# Mutating a nanobody against a COQ10 START domain protein

The starting design is a nanobody modelled against the Coenzyme Q-binding protein COQ10 START domain-containing protein.

Target sequence: MAGHTDNHIVIDAPLDLVWEMTNDVPNWPALFSEYASAEVLERDGDTVTFRLTMHPDEDGQVWSWVSKRTPDRDSRTVRAERVETGPFEFMHIFWEYTGEPGGGVRMRWVQDFHMKPAAPVDDEQMTAHLNRNTAVQMALIKDKVEAAAHAVTG

Starting nanobody: DVQLVESGGGLVQAGGSLRLSCAASGFTSNTILIYWGRQAPGKGREWVSGIFVDSGSTYYADSVKGRFTISRDNAKNTLYLQMNNLKPEDTALYYCARFGPYDDGDTYWGQGTQVTVSS

Folding the sequences together gives this model.
Amino acid sequence: MAGHTDNHIVIDAPLDLVWEMTNDVPNWPALFSEYASAEVLERDGDTVTFRLTMHPDEDGQVWSWVSKRTPDRDSRTVRAERVETGPFEFMHIFWEYTGEPGGGVRMRWVQDFHMKPAAPVDDEQMTAHLNRNTAVQMALIKDKVEAAAHAVTG
Amino acid sequence: DVQLVESGGGLVQAGGSLRLSCAASGFTSNTILIYWGRQAPGKGREWVSGIFVDSGSTYYADSVKGRFTISRDNAKNTLYLQMNNLKPEDTALYYCARFGPYDDGDTYWGQGTQVTVSS
């Protein structure tokens, strides 16, 4: 049975700003506090292949992996996947941006995945973790984008 | 460097008890599970018991449920495995480990501590 998450947050900022900030991969270390670097390896049309590198953990371990993503501005979606899958058989990510009637942008983050048999957690356990982690990451993104929006207007 | 140091193993008669300890320098924001595995002679590594870092939820392999208890002391950064009613089939080298979503499985195994259960 595969794992599935579907989380969202409302960001009180213009759609263009939300889109530009969340899709600016090289600047993701400024948006996500856990990344030390985000390096574009290849661009093929709209598809970006990139390496994410975490800050060293408390024991000095540095974690890094390759993913690819394809933003589509017209449909306001992003499809992504891990190229270096780590403990996953696959990890597929979908982002969707929808304008809200009262203003703001609903950013939706969907993860579809399956854990390798050798992993010490199963799909249900990883789903619980991803829901908690995604909530934290989306709150951080919201704070950063809204702060940028206020600086421009103020 | 990551350092996981297991201790508490030894020779014990069937029905006896041992308490294993795993000292770690710290658990990271990328760690989601801290766990014990074991490897018996001539077999592959087997998952035994784990604790999720954020929730504290514990899990056990069916072969050890009711006999083993995993716990941790956050102040000492120490993971414990209380093993009661030990059986000869529990004989193995016991490892502690940590797991995150970027890990391929067994990146941070310690040297292990030997548990030998005699009839």

Numbering runs sequentially along each chain, without an antibody scheme, and residues belong to the nanobody unless marked as the target's.

Leu33 and Tyr35 of CDR1, framework Trp47 and Phe99 of CDR3 gather around target Pro120, in a loop. Ile32 and CDR2 face the target helix bearing Gln125, Met126, His129 and Arg132. Tyr102 lies against target Met54, Trp63 and Trp65, while Arg98 pairs with target Asp57 and Asp59.

Every structure here, and every gain, loss or lack of change, is computed rather than measured. Each round is compared with the baseline, the best design so far.

## Round 1: Ile32→His

Ile32 in CDR1 rests against target Met126 and His129. With histidine, the predicted effect is strongly negative. The variant cannot be placed reliably, so its contacts are unknown. A polar ring may fit poorly where an aliphatic side chain sat.

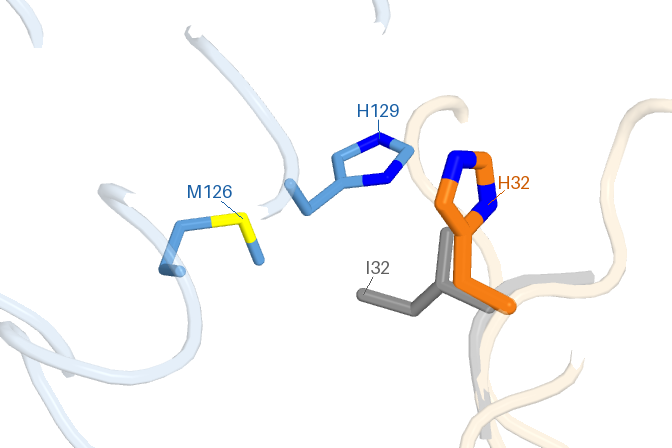
Ile32→His, overlaid on the earlier pose near target Met126 and His129, with the old side chain gray, the new one orange and target residues blue. Dashes in these pictures mark polar contacts in a single prediction; the text counts only contacts that most of the models share.

## Round 2: Gly100→Asn

Gly100 in CDR3 only grazes target Pro87. Predicted affinity increases with asparagine, which joins the baseline. The new side chain reaches target Trp63, so a small amide probably supplies contact that glycine cannot.

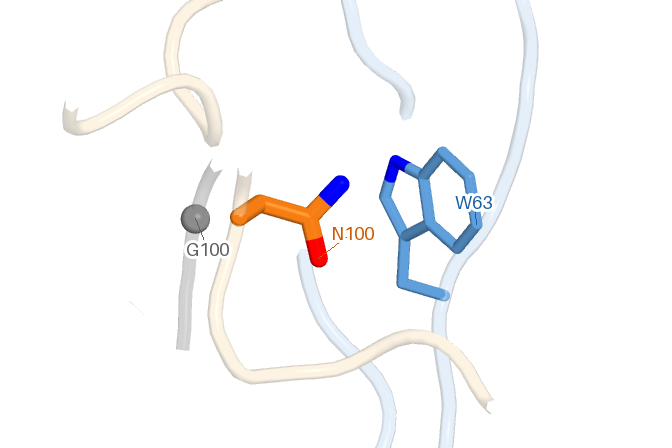
Gly100→Asn beside target Trp63.

## Round 3: Phe99→Trp

Phe99 sits among target Pro87, Pro120, Val121 and Met126. Tryptophan is predicted to be helpful and is kept. It retains those partners and adds target Met115, suggesting that the larger ring fills this hydrophobic patch better.

Elsewhere, Ser29 gains a hydrogen bond to target Glu58, and Tyr59 engages target Val121 and the Pro120 backbone. Ile32 leaves target Met126, and Tyr102 loses a hydrogen bond to target Glu34.

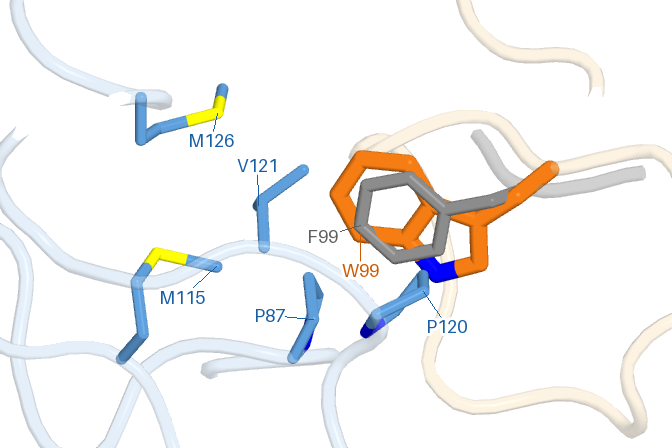
Phe99→Trp among target Pro87, Met115, Pro120, Val121 and Met126.

## Round 4: Ser55→Arg

Ser55 in CDR2 touches and hydrogen-bonds to target Arg132. Arginine is expected to hurt badly, and serine stays. No trustworthy pose emerges, plausibly because a small bonding partner gives way to a long, like-charged neighbour.

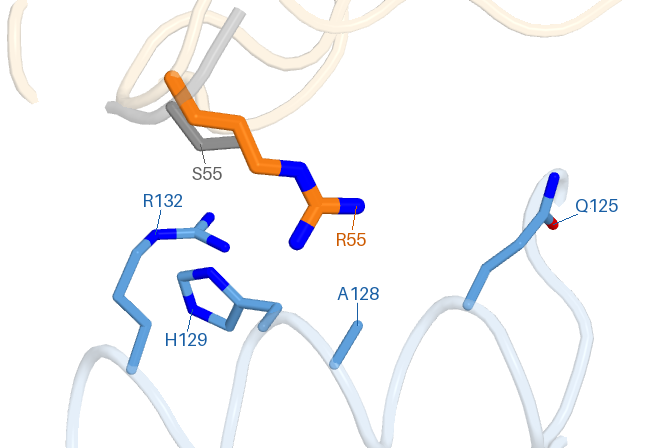
Ser55→Arg near target Gln125, His129 and Arg132.

## Round 5: Phe52→Tyr

Phe52 in CDR2 leans on target Gln125 and His129. Predicted affinity decreases sharply with tyrosine. The variant's placement is uncertain, but there may be no room against the helix for the added hydroxyl.

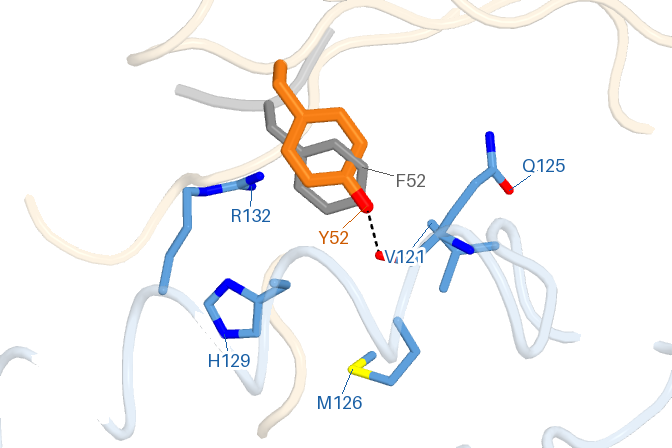
Phe52→Tyr near target Val121, Gln125 and His129.

## Round 6: Asp103→Glu + Asp104→Gly

In CDR3, Asp103 contacts target Trp63, and Asp104 contacts target Gly86. The pair is predicted to be harmful. Glu103 still meets target Trp63, but Gly104 hardly reaches the surface. Ser29 also loses its hydrogen bond to target Glu58, and Tyr59 leaves target Val121. Glycine may loosen the loop, though neither mutation can be blamed alone.

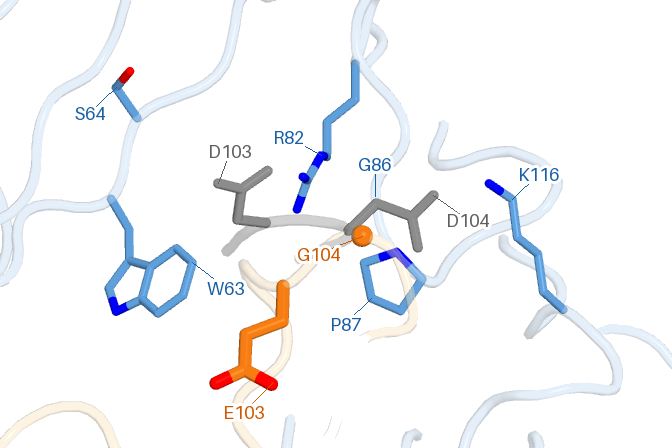
Asp103→Glu + Asp104→Gly near target Trp63, Gly86 and Lys116.

## Round 7: Pro101→Asp

Pro101 in CDR3 touches target Met126, and its backbone hydrogen-bonds to target Arg82. The predicted effect is positive, so aspartate enters the baseline. Both interactions persist, and target Phe88 comes into contact. Removing proline's constraint perhaps lets the loop settle closer.

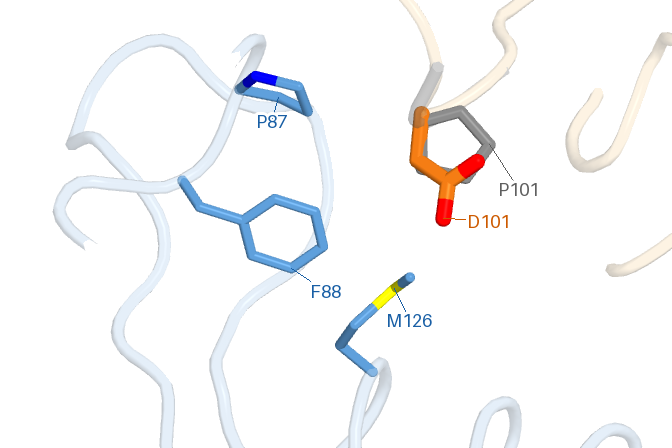
Pro101→Asp beside target Pro87, Phe88 and Met126.

## Round 8: Tyr35→Ile

Tyr35 lies against target Pro120. Isoleucine is expected to hurt and is dropped. It still touches the proline, but Tyr102 loses a backbone hydrogen bond to target Arg82, and the nanobody's N-terminus parts from target Asp59. A flat aromatic face probably seats the proline better than a branched chain does.

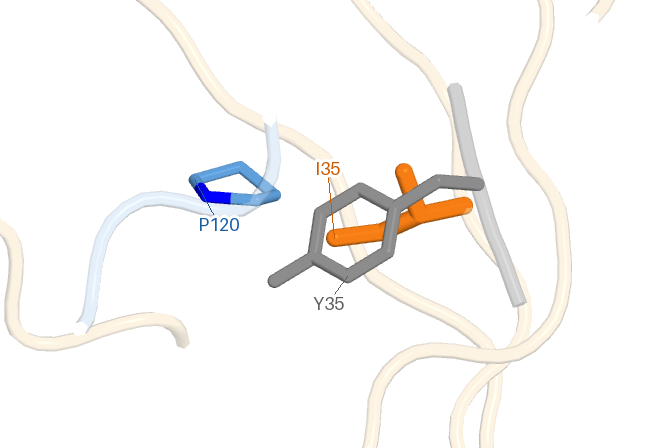
Tyr35→Ile beside target Pro120.

## Round 9: Ile32→Val

Ile32 now rests on target His129 alone. Valine is predicted to be harmless but brings no gain, so isoleucine stays. The contact survives, suggesting that this site tolerates a shorter aliphatic group far better than histidine's polar ring.

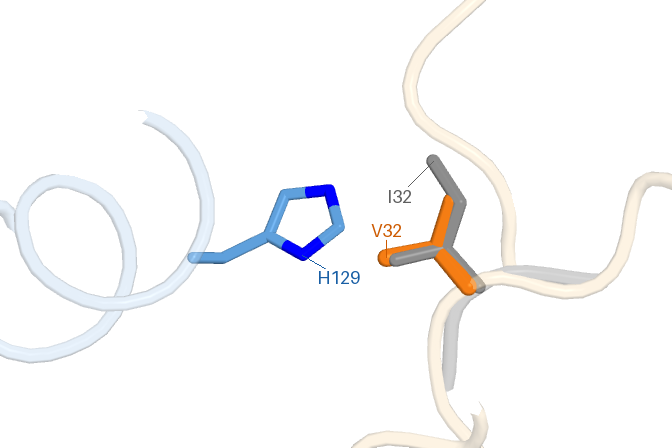
Ile32→Val beside target His129.

## Round 10: Ser57→Asp

Ser57 in CDR2 just brushes target Arg132. Predicted affinity is about the same with aspartate, and the baseline stands. A salt bridge to that arginine does form, but the cost of stripping water from the charges may cancel its benefit.

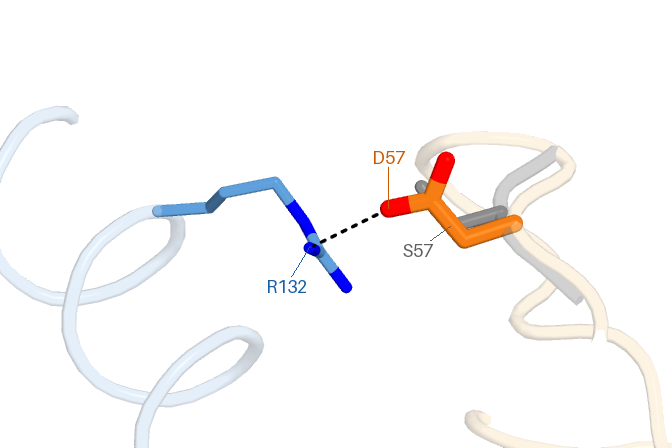
Ser57→Asp beside target Arg132.

## Round 11: Tyr108→Asn

Tyr108 in CDR3 contacts target Trp63. The predicted effect is neutral, and tyrosine is retained. Asn108 only skims target Gln61. Meanwhile, target Arg82 gains a salt bridge with Asp101 and loses its bond to the Tyr102 backbone, changes that may offset each other.

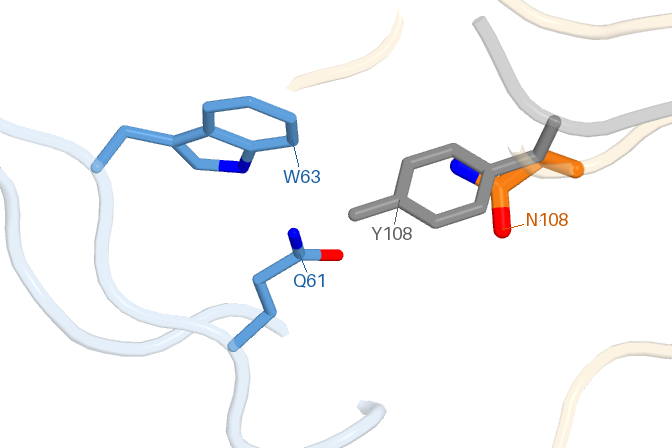
Tyr108→Asn near target Gln61 and Trp63.

## Round 12: Leu33→Tyr

Leu33 covers target Pro120 and Val121. Tyrosine is expected neither to help nor to hurt, and is not adopted. It covers the same pair, while Tyr59 loses its hold on both, so any benefit of the larger ring may come at a neighbour's expense.

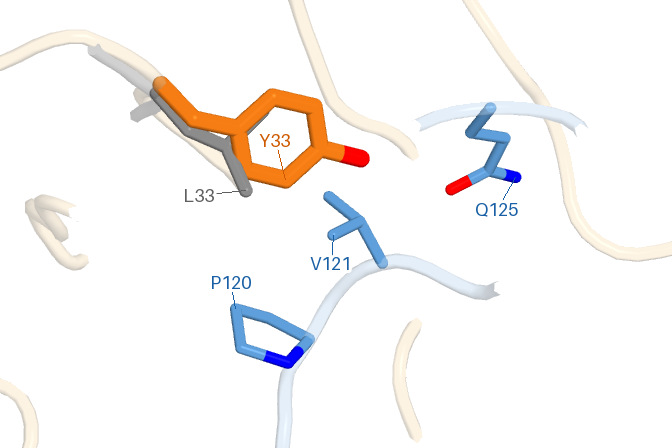
Leu33→Tyr near target Pro120, Val121 and Gln125.

## Round 13: Tyr59→Arg

Tyr59 in CDR2 hydrogen-bonds to the target's Pro120 backbone and lies against its Val121 and Gln125. Predicted affinity decreases with arginine. Arg59 keeps the backbone bond and adds one to target Gln125, and Asp54 gains one to target His129. Packing against target Val121 is lost, however, and may matter more than the extra hydrogen bonds.

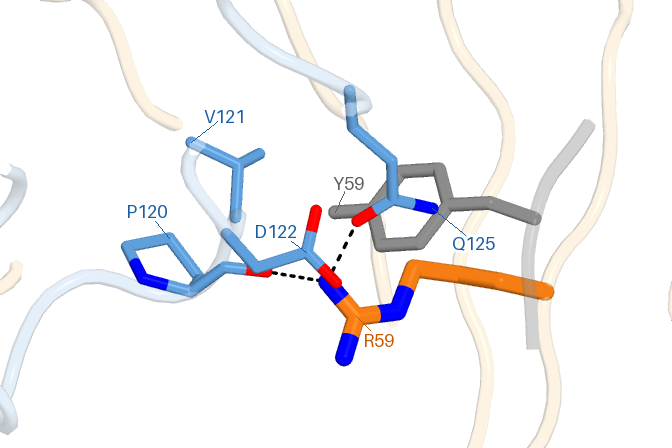
Tyr59→Arg near target Pro120, Val121 and Gln125.

## Round 14: Asn100→Leu

In the current baseline, Asn100 makes only glancing contact with target Trp63. Leucine is predicted to be very harmful. Its own contact is equally faint, and although Arg98 gains a salt bridge with target Asp57, Ser29 loses its bonds to target Glu58 and Leu33 leaves target Val121. Direct contacts do not explain the result. Asparagine may support a loop shape that glycine and leucine do not.

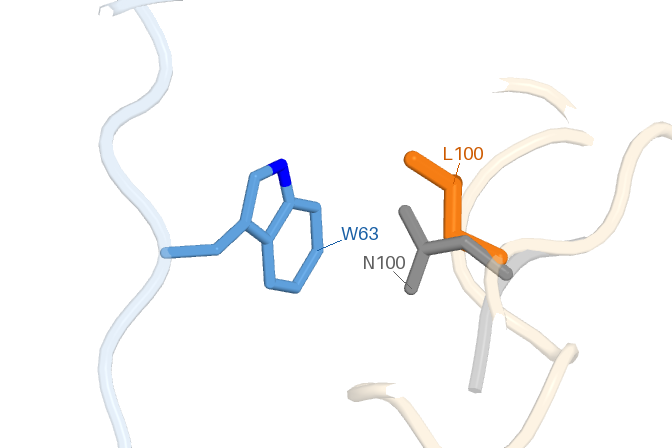
Asn100→Leu beside target Trp63.

## Round 15: Tyr59→Trp

Tyr59 still spans the target's Pro120 backbone, Val121 and Gln125. With tryptophan, the predicted effect is negative. Only the contact with target Gln125 remains. Tyrosine seems to combine bonding and packing in a geometry that neither arginine nor tryptophan matches.

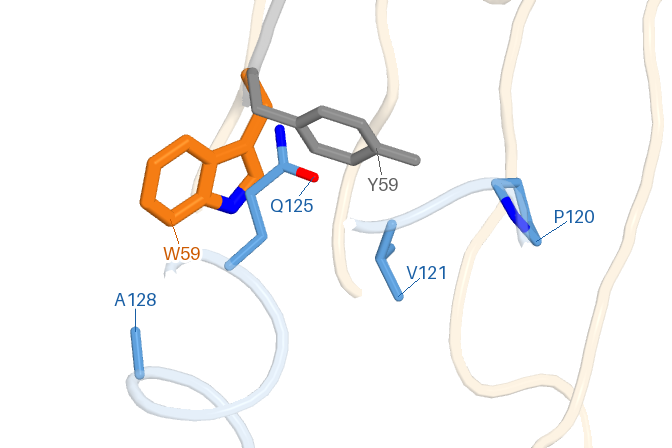
Tyr59→Trp near target Pro120, Val121 and Gln125.

## Round 16: Asp106→Lys

Asp106 in CDR3 touches target Trp63. Reversing the charge leaves predicted affinity essentially unchanged, and aspartate stays. Lysine makes the same contact, suggesting that charge matters little here, although Trp99 leaves target Met126 and Asp104 loses its contacts with target Gly86 and Lys116.

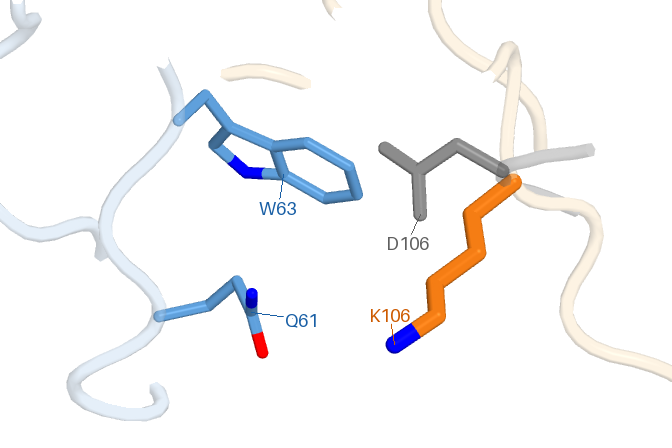
Asp106→Lys near target Gln61 and Trp63.

## Round 17: Thr28→Gly + Asp103→Ser

Thr28 in CDR1 lies against target Asp57 and Glu58, and Asp103 against target Trp63. Together the mutations are expected to help, and both are carried forward. Each new residue makes little contact, but Asn30 gains a hydrogen bond to the target's His55 backbone, and Arg98 a salt bridge with target Asp57. Smaller residues may let their neighbours approach, though the separate contributions are unknown.

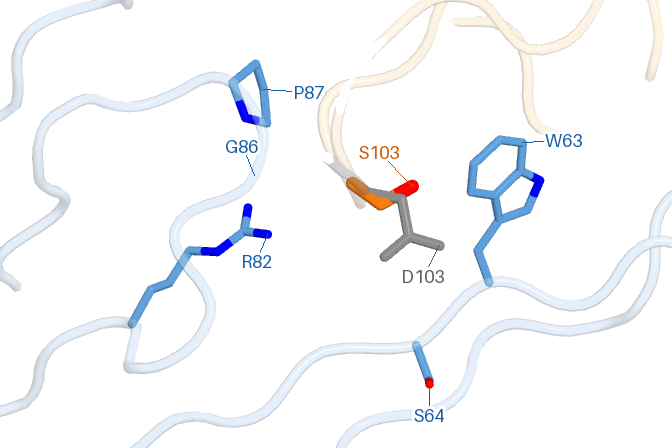
Asp103→Ser near target Trp63, Arg82, Gly86 and Pro87.

## Round 18: Trp99→Phe + Asp101→Tyr

Trp99 fills the hydrophobic patch that includes target Met115, while Asp101 contacts target Arg82, Phe88 and Met126. Predicted affinity decreases with this pair. Tyr101 adds target His129 and Leu130, and CDR1 gains hydrogen bonds to target Asp57. However, Phe99 misses target Met115, Tyr102 leaves target Trp63, and Asp104 loses its salt bridge to target Lys116. Round 3 suggests that losing tryptophan contributes, but the effect of Tyr101 alone is unknown.

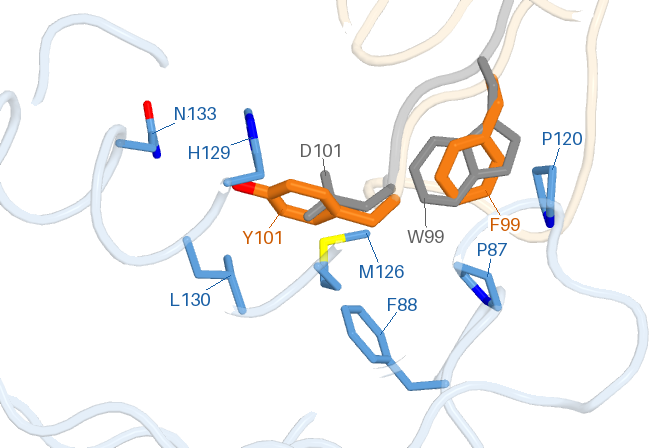
Trp99→Phe + Asp101→Tyr near target Phe88, Pro120, Met126, His129 and Leu130.

## The resulting design

The best design is the baseline from round 17, carrying Thr28→Gly + Phe99→Trp + Gly100→Asn + Pro101→Asp + Asp103→Ser. Its predicted affinity is far higher than the starting design's, and its interface is modelled with confidence.

Final nanobody: DVQLVESGGGLVQAGGSLRLSCAASGFGSNTILIYWGRQAPGKGREWVSGIFVDSGSTYYADSVKGRFTISRDNAKNTLYLQMNNLKPEDTALYYCARWNDYSDGDTYWGQGTQVTVSS

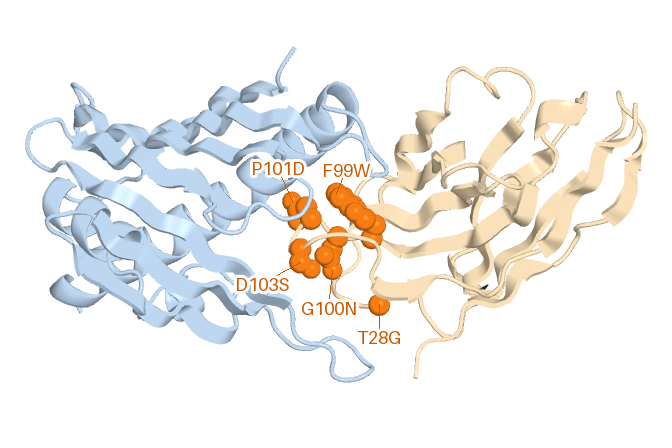
The final complex, with the target pale blue, the nanobody pale orange and side chains that differ from the start as orange spheres.

## What this target wants from a binder

Around target Pro120 and Val121, the predictions favor an aromatic cluster: tryptophan at 99 and tyrosines at 35 and 59, alongside Trp47 and either leucine or tyrosine at 33. Against the target helix, they favor isoleucine or valine at 32, phenylalanine at 52 and a small hydrogen-bonding serine at 55, with Asp54 pairing with target Arg132.

In CDR3, they favor asparagine at 100 and aspartate at 101, next to Tyr102 on target Met54, Trp63 and Trp65. Small residues at 28 and 103 are favored as a pair. Positions 57, 106 and 108 tolerate the substitutions tried.

The predictions argue against histidine at 32, tyrosine at 52, arginine at 55 and leucine at 100 above all, and also against the replacements tried for Tyr35 and Tyr59. An added salt bridge or hydrogen bond does not by itself raise predicted affinity, so weigh each new contact against what the rest of the interface loses.